The target is a DUF3791 domain-containing protein from Prevotellaceae, possibly a single domain of it. The binder is a 122-residue nanobody, numbered sequentially rather than by an antibody scheme.

Target sequence: MDKIRYINMCITQFGKAFGMPSDMSFNYLKEHKALDFIDECYAAEHLLSLDDAIHDMLIISRRNGGTI

Starting nanobody: QVQLQESGGGLVQAGGSLRLSCAASGNLDNVILTGWYRQAPGKERELVAGINEEGSTLYADSVKGRFTISRDNAKNTVYLQMNSLKPEDTAVYYCAVIKLSVSSSSPFEAYWGQGTQVTVSS

The target site combines helical residues, including Phe18, Asp51, Ile54, His55, Leu58 and Arg62, with loop residues Gly19 to Pro21 and Gly66 to Ile68. All structures and binding effects here are computed, not measured, however plausible they look. Each candidate mutates the reference, the best nanobody so far, which stays unless replaced.

## Candidate 1: A110T

According to the model, A110T probably leaves affinity about the same. Neither alanine nor threonine at this CDR3 position keeps steady contact with the target, so the added hydroxyl has no evident partner there.

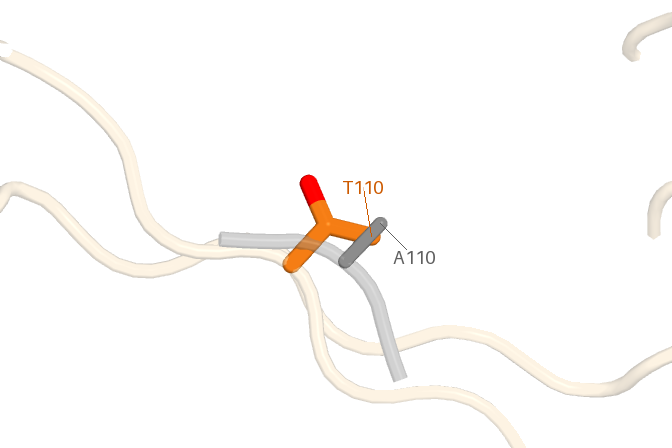
A110T, with no target residue close enough to draw; close-ups show old side chains gray, new ones orange and target residues blue. Only one of the repeated predictions is pictured each time, with dashes for its possible hydrogen bonds; the text goes by what most predictions agree on, which may be fewer bonds.

## Candidate 2: G50K

With G50K, the nanobody is expected to bind far worse. Its CDR2 Gly50 only grazes target Thr67, and the lysine variant cannot be placed reliably. A long, charged side chain probably finds no room where glycine sat.

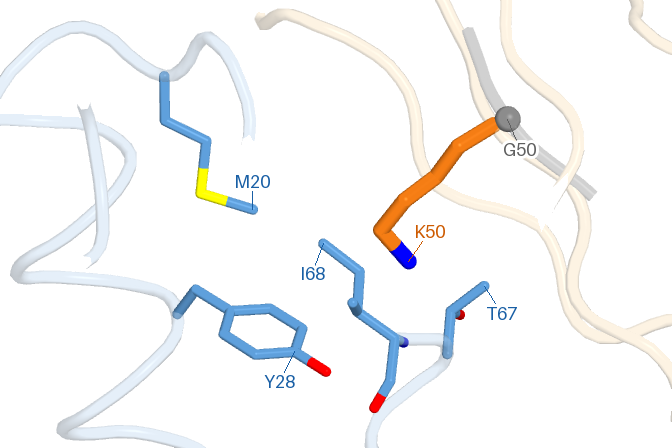
G50K overlaid on the reference pose, with target Met20, Tyr28, Thr67 and Ile68.

## Candidate 3: F108L

F108L improves predicted affinity and becomes the reference. In CDR3, Phe108 packs against target Phe18, Ile54 and Leu58, whereas leucine keeps only Phe18. Elsewhere, binder Glu54 gains a salt bridge to target Arg62. The smaller hydrophobic side chain may let the nanobody settle differently, since reduced packing does not itself explain the gain.

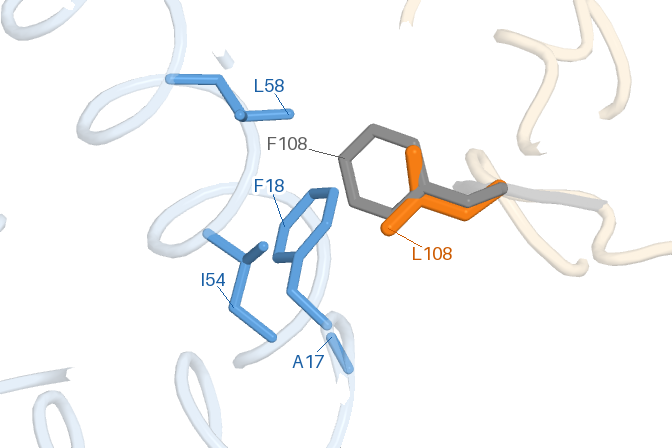
F108L with target Ala17, Phe18, Ile54 and Leu58.

## Candidate 4: I32V

For I32V, the computed change in binding is negligible. Ile32 in CDR1 lightly touches target Phe18 and Thr67; valine also brushes target Leu58 and Ile68. Neither packs firmly here, which may be why losing a methyl group matters little.

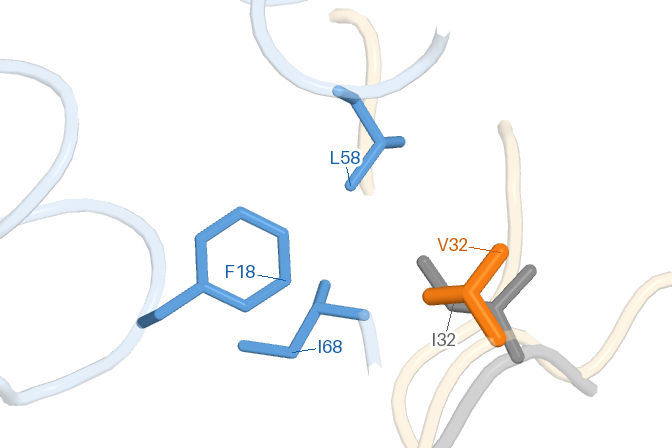
I32V with target Phe18, Leu58 and Ile68.

## Candidate 5: S56G and P107I

The candidate carrying S56G and P107I is predicted to bind about as strongly as the reference. In CDR2, glycine gives up the hydrogen bond and packing of Ser56 with target Thr67. In CDR3, isoleucine keeps proline's contact with target Asp51 and adds His55. A loss and a gain may cancel, but the effects are not separated.

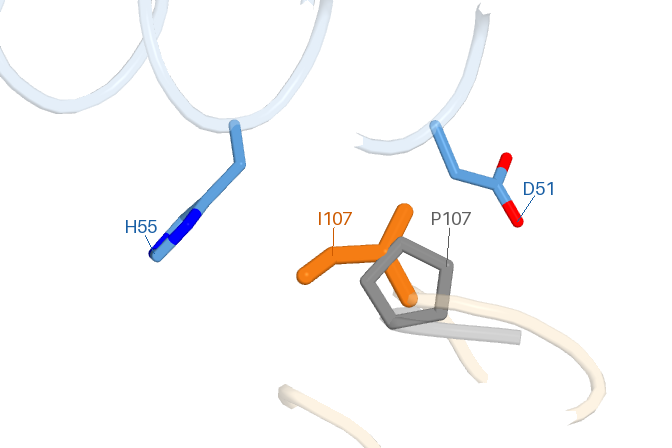
P107I with target Asp51 and His55.

## Candidate 6: N52H

The N52H complex is modelled as far less tight than the reference. Asn52 in CDR2 packs on target Thr67 and hydrogen-bonds to its backbone. Histidine yields no dependable binding geometry, suggesting that its larger ring cannot stand in for the compact amide.

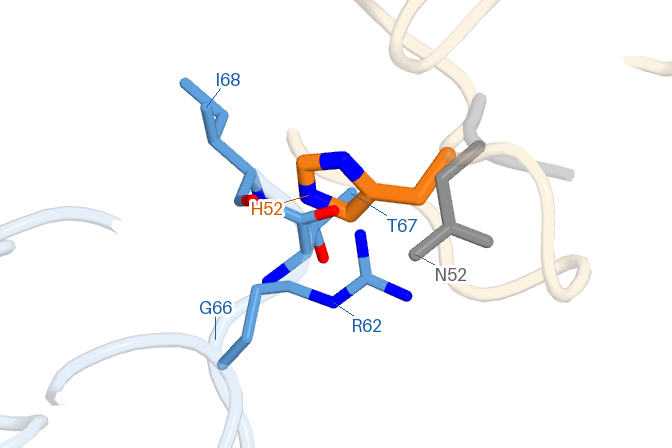
N52H overlaid on the reference pose, with target Arg62, Gly66, Thr67 and Ile68.

## Candidate 7: S105L and P107I

According to the model, S105L with P107I probably boosts affinity, and both are carried forward. CDR3 position 105 only skims target Asp51, as serine or leucine. Ile107 extends proline's packing on Asp51 to target Ile54 and His55. Broader coverage of this helix is a plausible cause, although neither mutation is tested alone.

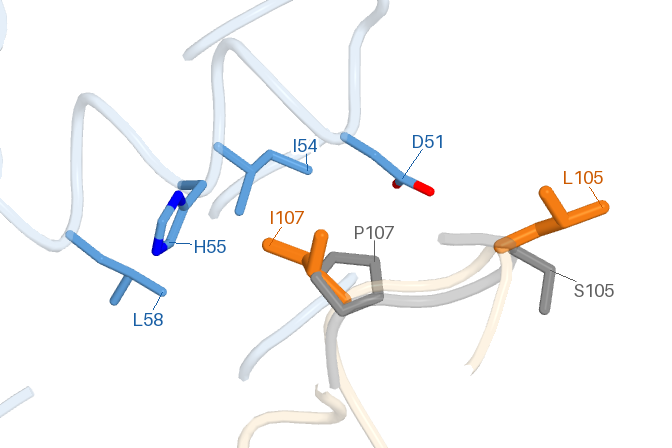
S105L and P107I with target Asp51, Ile54, His55 and Leu58.

## Candidate 8: I32V

With I32V on the updated reference, the nanobody is expected to bind about equally well. Ile32 now packs on target Phe18, while valine makes only glancing contact with Phe18, Thr67 and Ile68. Binder Ile107 also loses target Ile54. Both contacts appear dispensable.

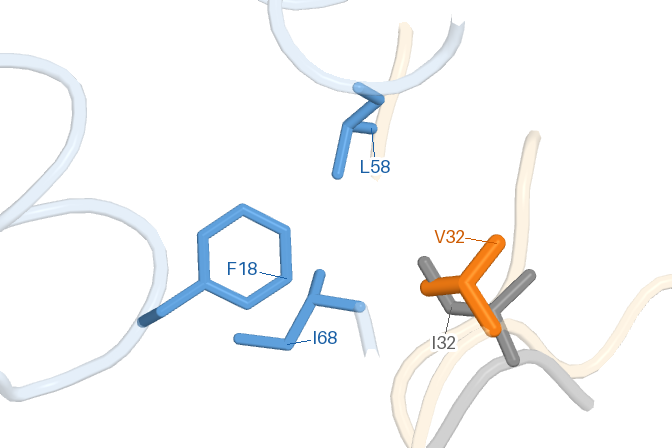
I32V with target Phe18, Leu58 and Ile68.

## Candidate 9: S106R

S106R leaves predicted affinity essentially as is. Ser106 in CDR3 brushes target Asp51, whereas arginine forms a salt bridge with target Asp52 and both hydrogen-bonds to and packs on His55. However, binder Ile32 loses its packing on target Phe18, and Ile107 loses Asp51 and Ile54. These losses, or the cost of shedding water from charged groups, may offset the new bonds.

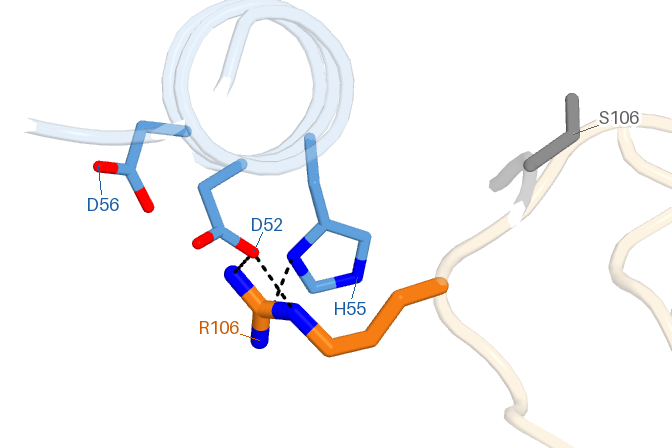
S106R with target Asp52, His55 and Asp56, the old binder overlaid on the new pose.

## Candidate 10: S56L and L105M

For S56L with L105M, the computed change in binding is a large decrease. Binder Leu56 still packs on target Thr67 but lacks the hydroxyl for serine's hydrogen bond. Met105 loses the faint contact with target Asp51. The missing bond or added bulk at 56 may be responsible, but L105M cannot be excluded.

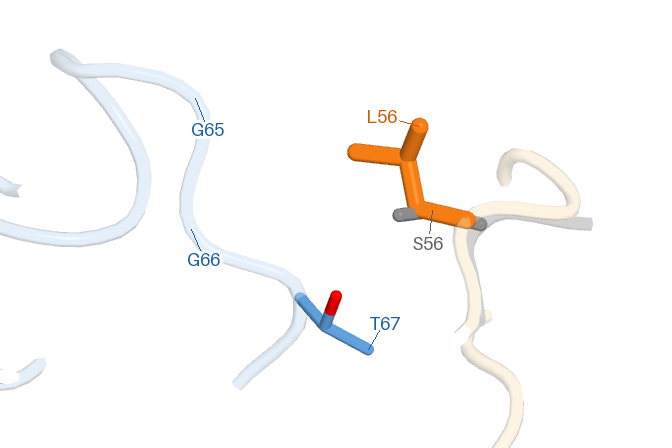
S56L with target Gly65, Gly66 and Thr67.

## Candidate 11: I107F

The I107F candidate is predicted to bind about as strongly as the reference. Phenylalanine retains isoleucine's packing on target Asp51, Ile54 and His55, reaches target Leu58, and adds a hydrogen bond from its backbone to Asp51. The helix evidently accommodates a ring, though the contacts do not explain the absence of a gain.

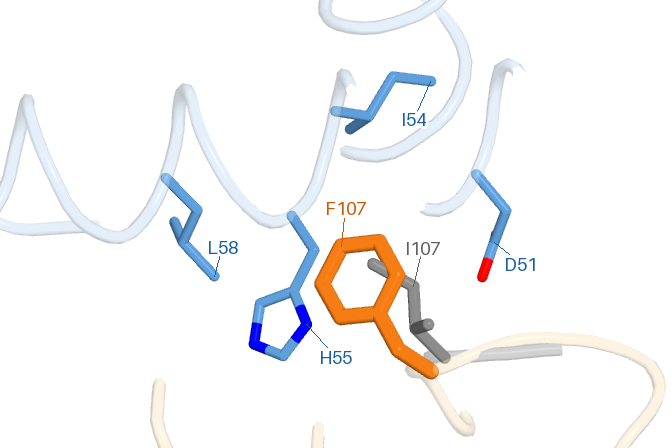
I107F with target Asp51, Ile54, His55 and Leu58.

## Candidate 12: L33H and S56H

The complex with L33H and S56H is modelled as much less tight than the reference. In CDR1, Leu33 packs on target Ile68, while histidine only grazes Ile68 and Phe18. Binder His56 packs on target Thr67 without serine's hydrogen bond.

Binder Ile32 and Asn52 gain contacts with target Arg62, but binder Asn52 and Leu58 lose packing on Thr67, and binder Leu47 loses target Met20. This suggests a shifted interface, to which either mutation could contribute.

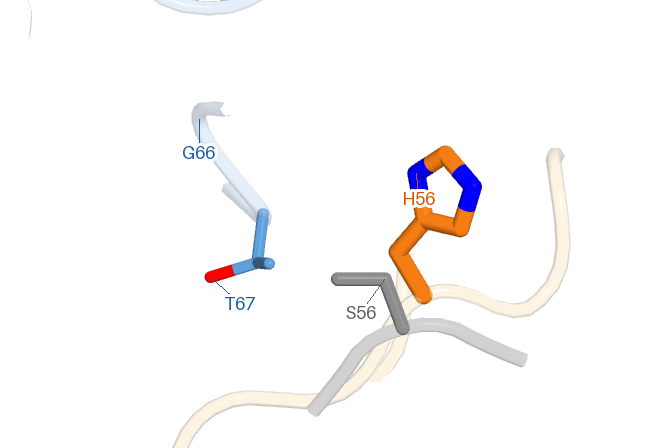
S56H with target Gly66 and Thr67.

## Candidate 13: L33G

According to the model, L33G probably lowers affinity sharply. Glycine removes the side chain that packs on target Ile68, and no convincing complex emerges. Lost hydrophobic contact is a likely cause, perhaps compounded by greater backbone flexibility.

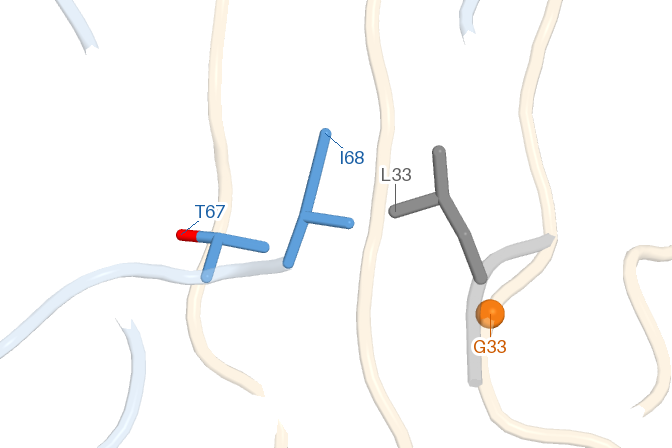
L33G overlaid on the reference pose, with target Thr67 and Ile68.

## Candidate 14: L33T

With L33T, the nanobody is expected to bind much worse, and its placement becomes uncertain. Threonine is shorter and more polar than leucine and probably cannot cover target Ile68. Because it is less flexible than glycine, the two results together point toward lost packing.

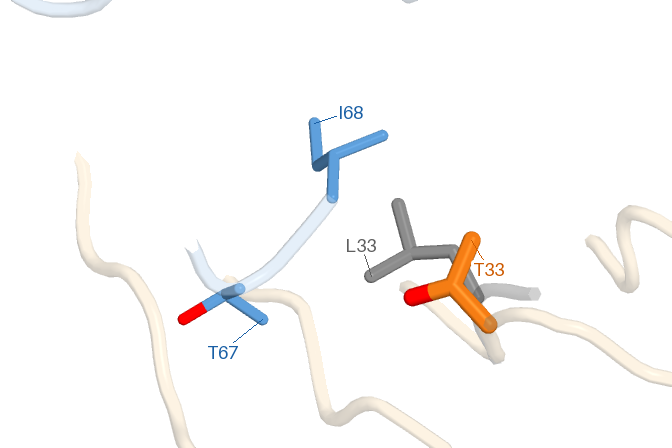
L33T overlaid on the reference pose, with target Thr67 and Ile68.

## Candidate 15: L33A and S56W

L33A with S56W greatly weakens predicted affinity, leaving no reliable arrangement to inspect. Alanine shortens the side chain facing target Ile68, and tryptophan replaces the hydroxyl bonded to target Thr67 with a bulky ring system. Either could be damaging.

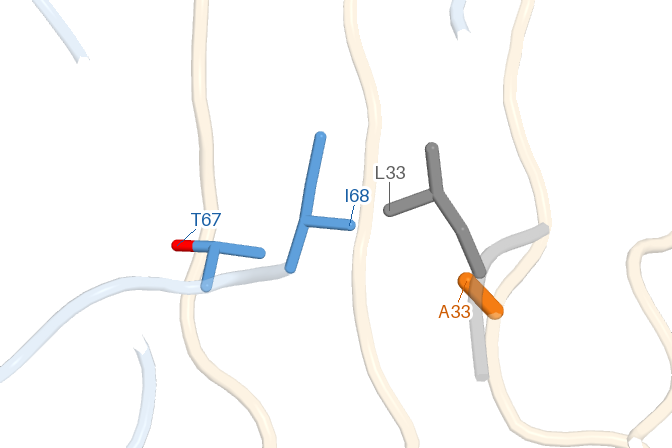
L33A overlaid on the reference pose, with target Thr67 and Ile68.

## Candidate 16: L58Q

For L58Q, the computed change in binding is a steep decrease. The binder's CDR2 Leu58 packs on target Thr67 and Ile68, and the glutamine variant has no well-defined position on the target. Glutamine is similar in size, so a polar amide in a largely hydrophobic contact is the likely problem.

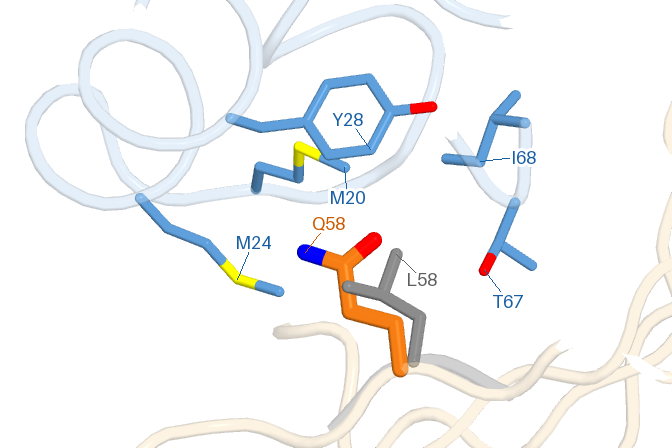
L58Q overlaid on the reference pose, with target Met20, Met24, Tyr28, Thr67 and Ile68.

## Candidate 17: N52H

The N52H candidate, built on the current reference, is predicted to bind far more weakly. Asn52 still packs on target Thr67 and bonds to its backbone, and histidine again leaves the complex poorly determined. The intervening CDR3 mutations apparently do not relax this requirement.

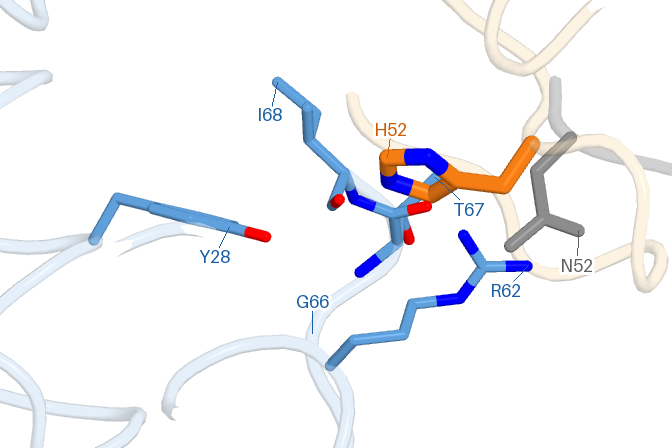
N52H overlaid on the reference pose, with target Tyr28, Arg62, Gly66, Thr67 and Ile68.

## Candidate 18: L100Y

The L100Y complex is modelled as tighter than the reference and replaces it. Leu100 in CDR3 only brushes target His55, whereas tyrosine packs on target His55 and Leu58. The ring plausibly covers helix surface that leucine cannot reach. Binder Ile32 also gains packing on target Ile68, and the Ile107 backbone gains a hydrogen bond to target Asp51, although Ile107 loses Ile54.

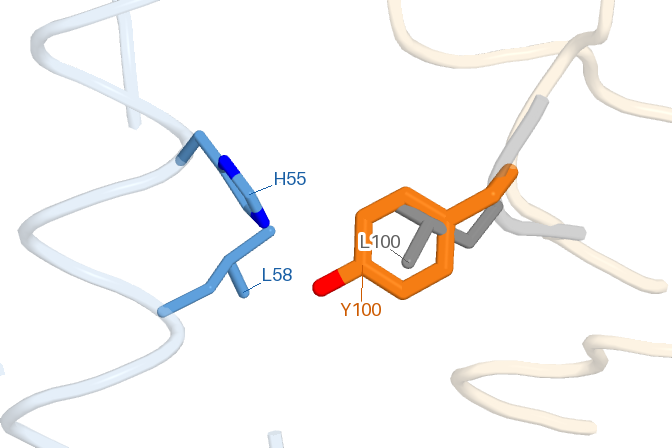
L100Y with target His55 and Leu58.

## Final design and interface requirements

The best design carries L100Y, S105L, P107I and F108L, all in CDR3. It is predicted to bind far better than the start, with a confidently modelled interface.

Final nanobody: QVQLQESGGGLVQAGGSLRLSCAASGNLDNVILTGWYRQAPGKERELVAGINEEGSTLYADSVKGRFTISRDNAKNTVYLQMNSLKPEDTAVYYCAVIKYSVSSLSILEAYWGQGTQVTVSS

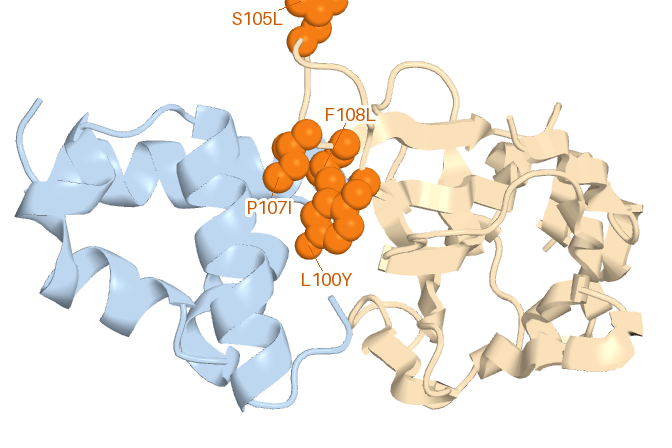
The final complex, with target pale blue, binder pale orange and side chains that differ from the start as orange spheres.

The predictions favor preserving the fit around target Thr67 and Ile68. The binder does best with leucine at 33 and 58, glycine at 50 and asparagine at 52, and probably benefits from the small hydrogen-bonding serine at 56. In the final model, binder Leu58 packs on target Met24, Tyr28 and Thr67.

Target Phe18 is covered by binder Ile32, Tyr37, Ile98 and Leu108. Framework Tyr37 and Leu47 bond to the target backbone at Phe18 and Gly19, and binder Glu53 and Glu54 pair with target Arg62, though these four residues are untested.

Along the target's Asp51 to Leu58 helix, the predictions favor tyrosine at binder position 100 and leucine over phenylalanine at 108. They also favor isoleucine or phenylalanine at 107, tested to advantage only alongside Leu105. They disfavor small or polar replacements at 33, glutamine at 58, lysine at 50 and histidine at 52, and probably bulk at 56, which is seen only in paired mutations. Extra contacts alone, even a salt bridge from 106, do not ensure higher predicted affinity.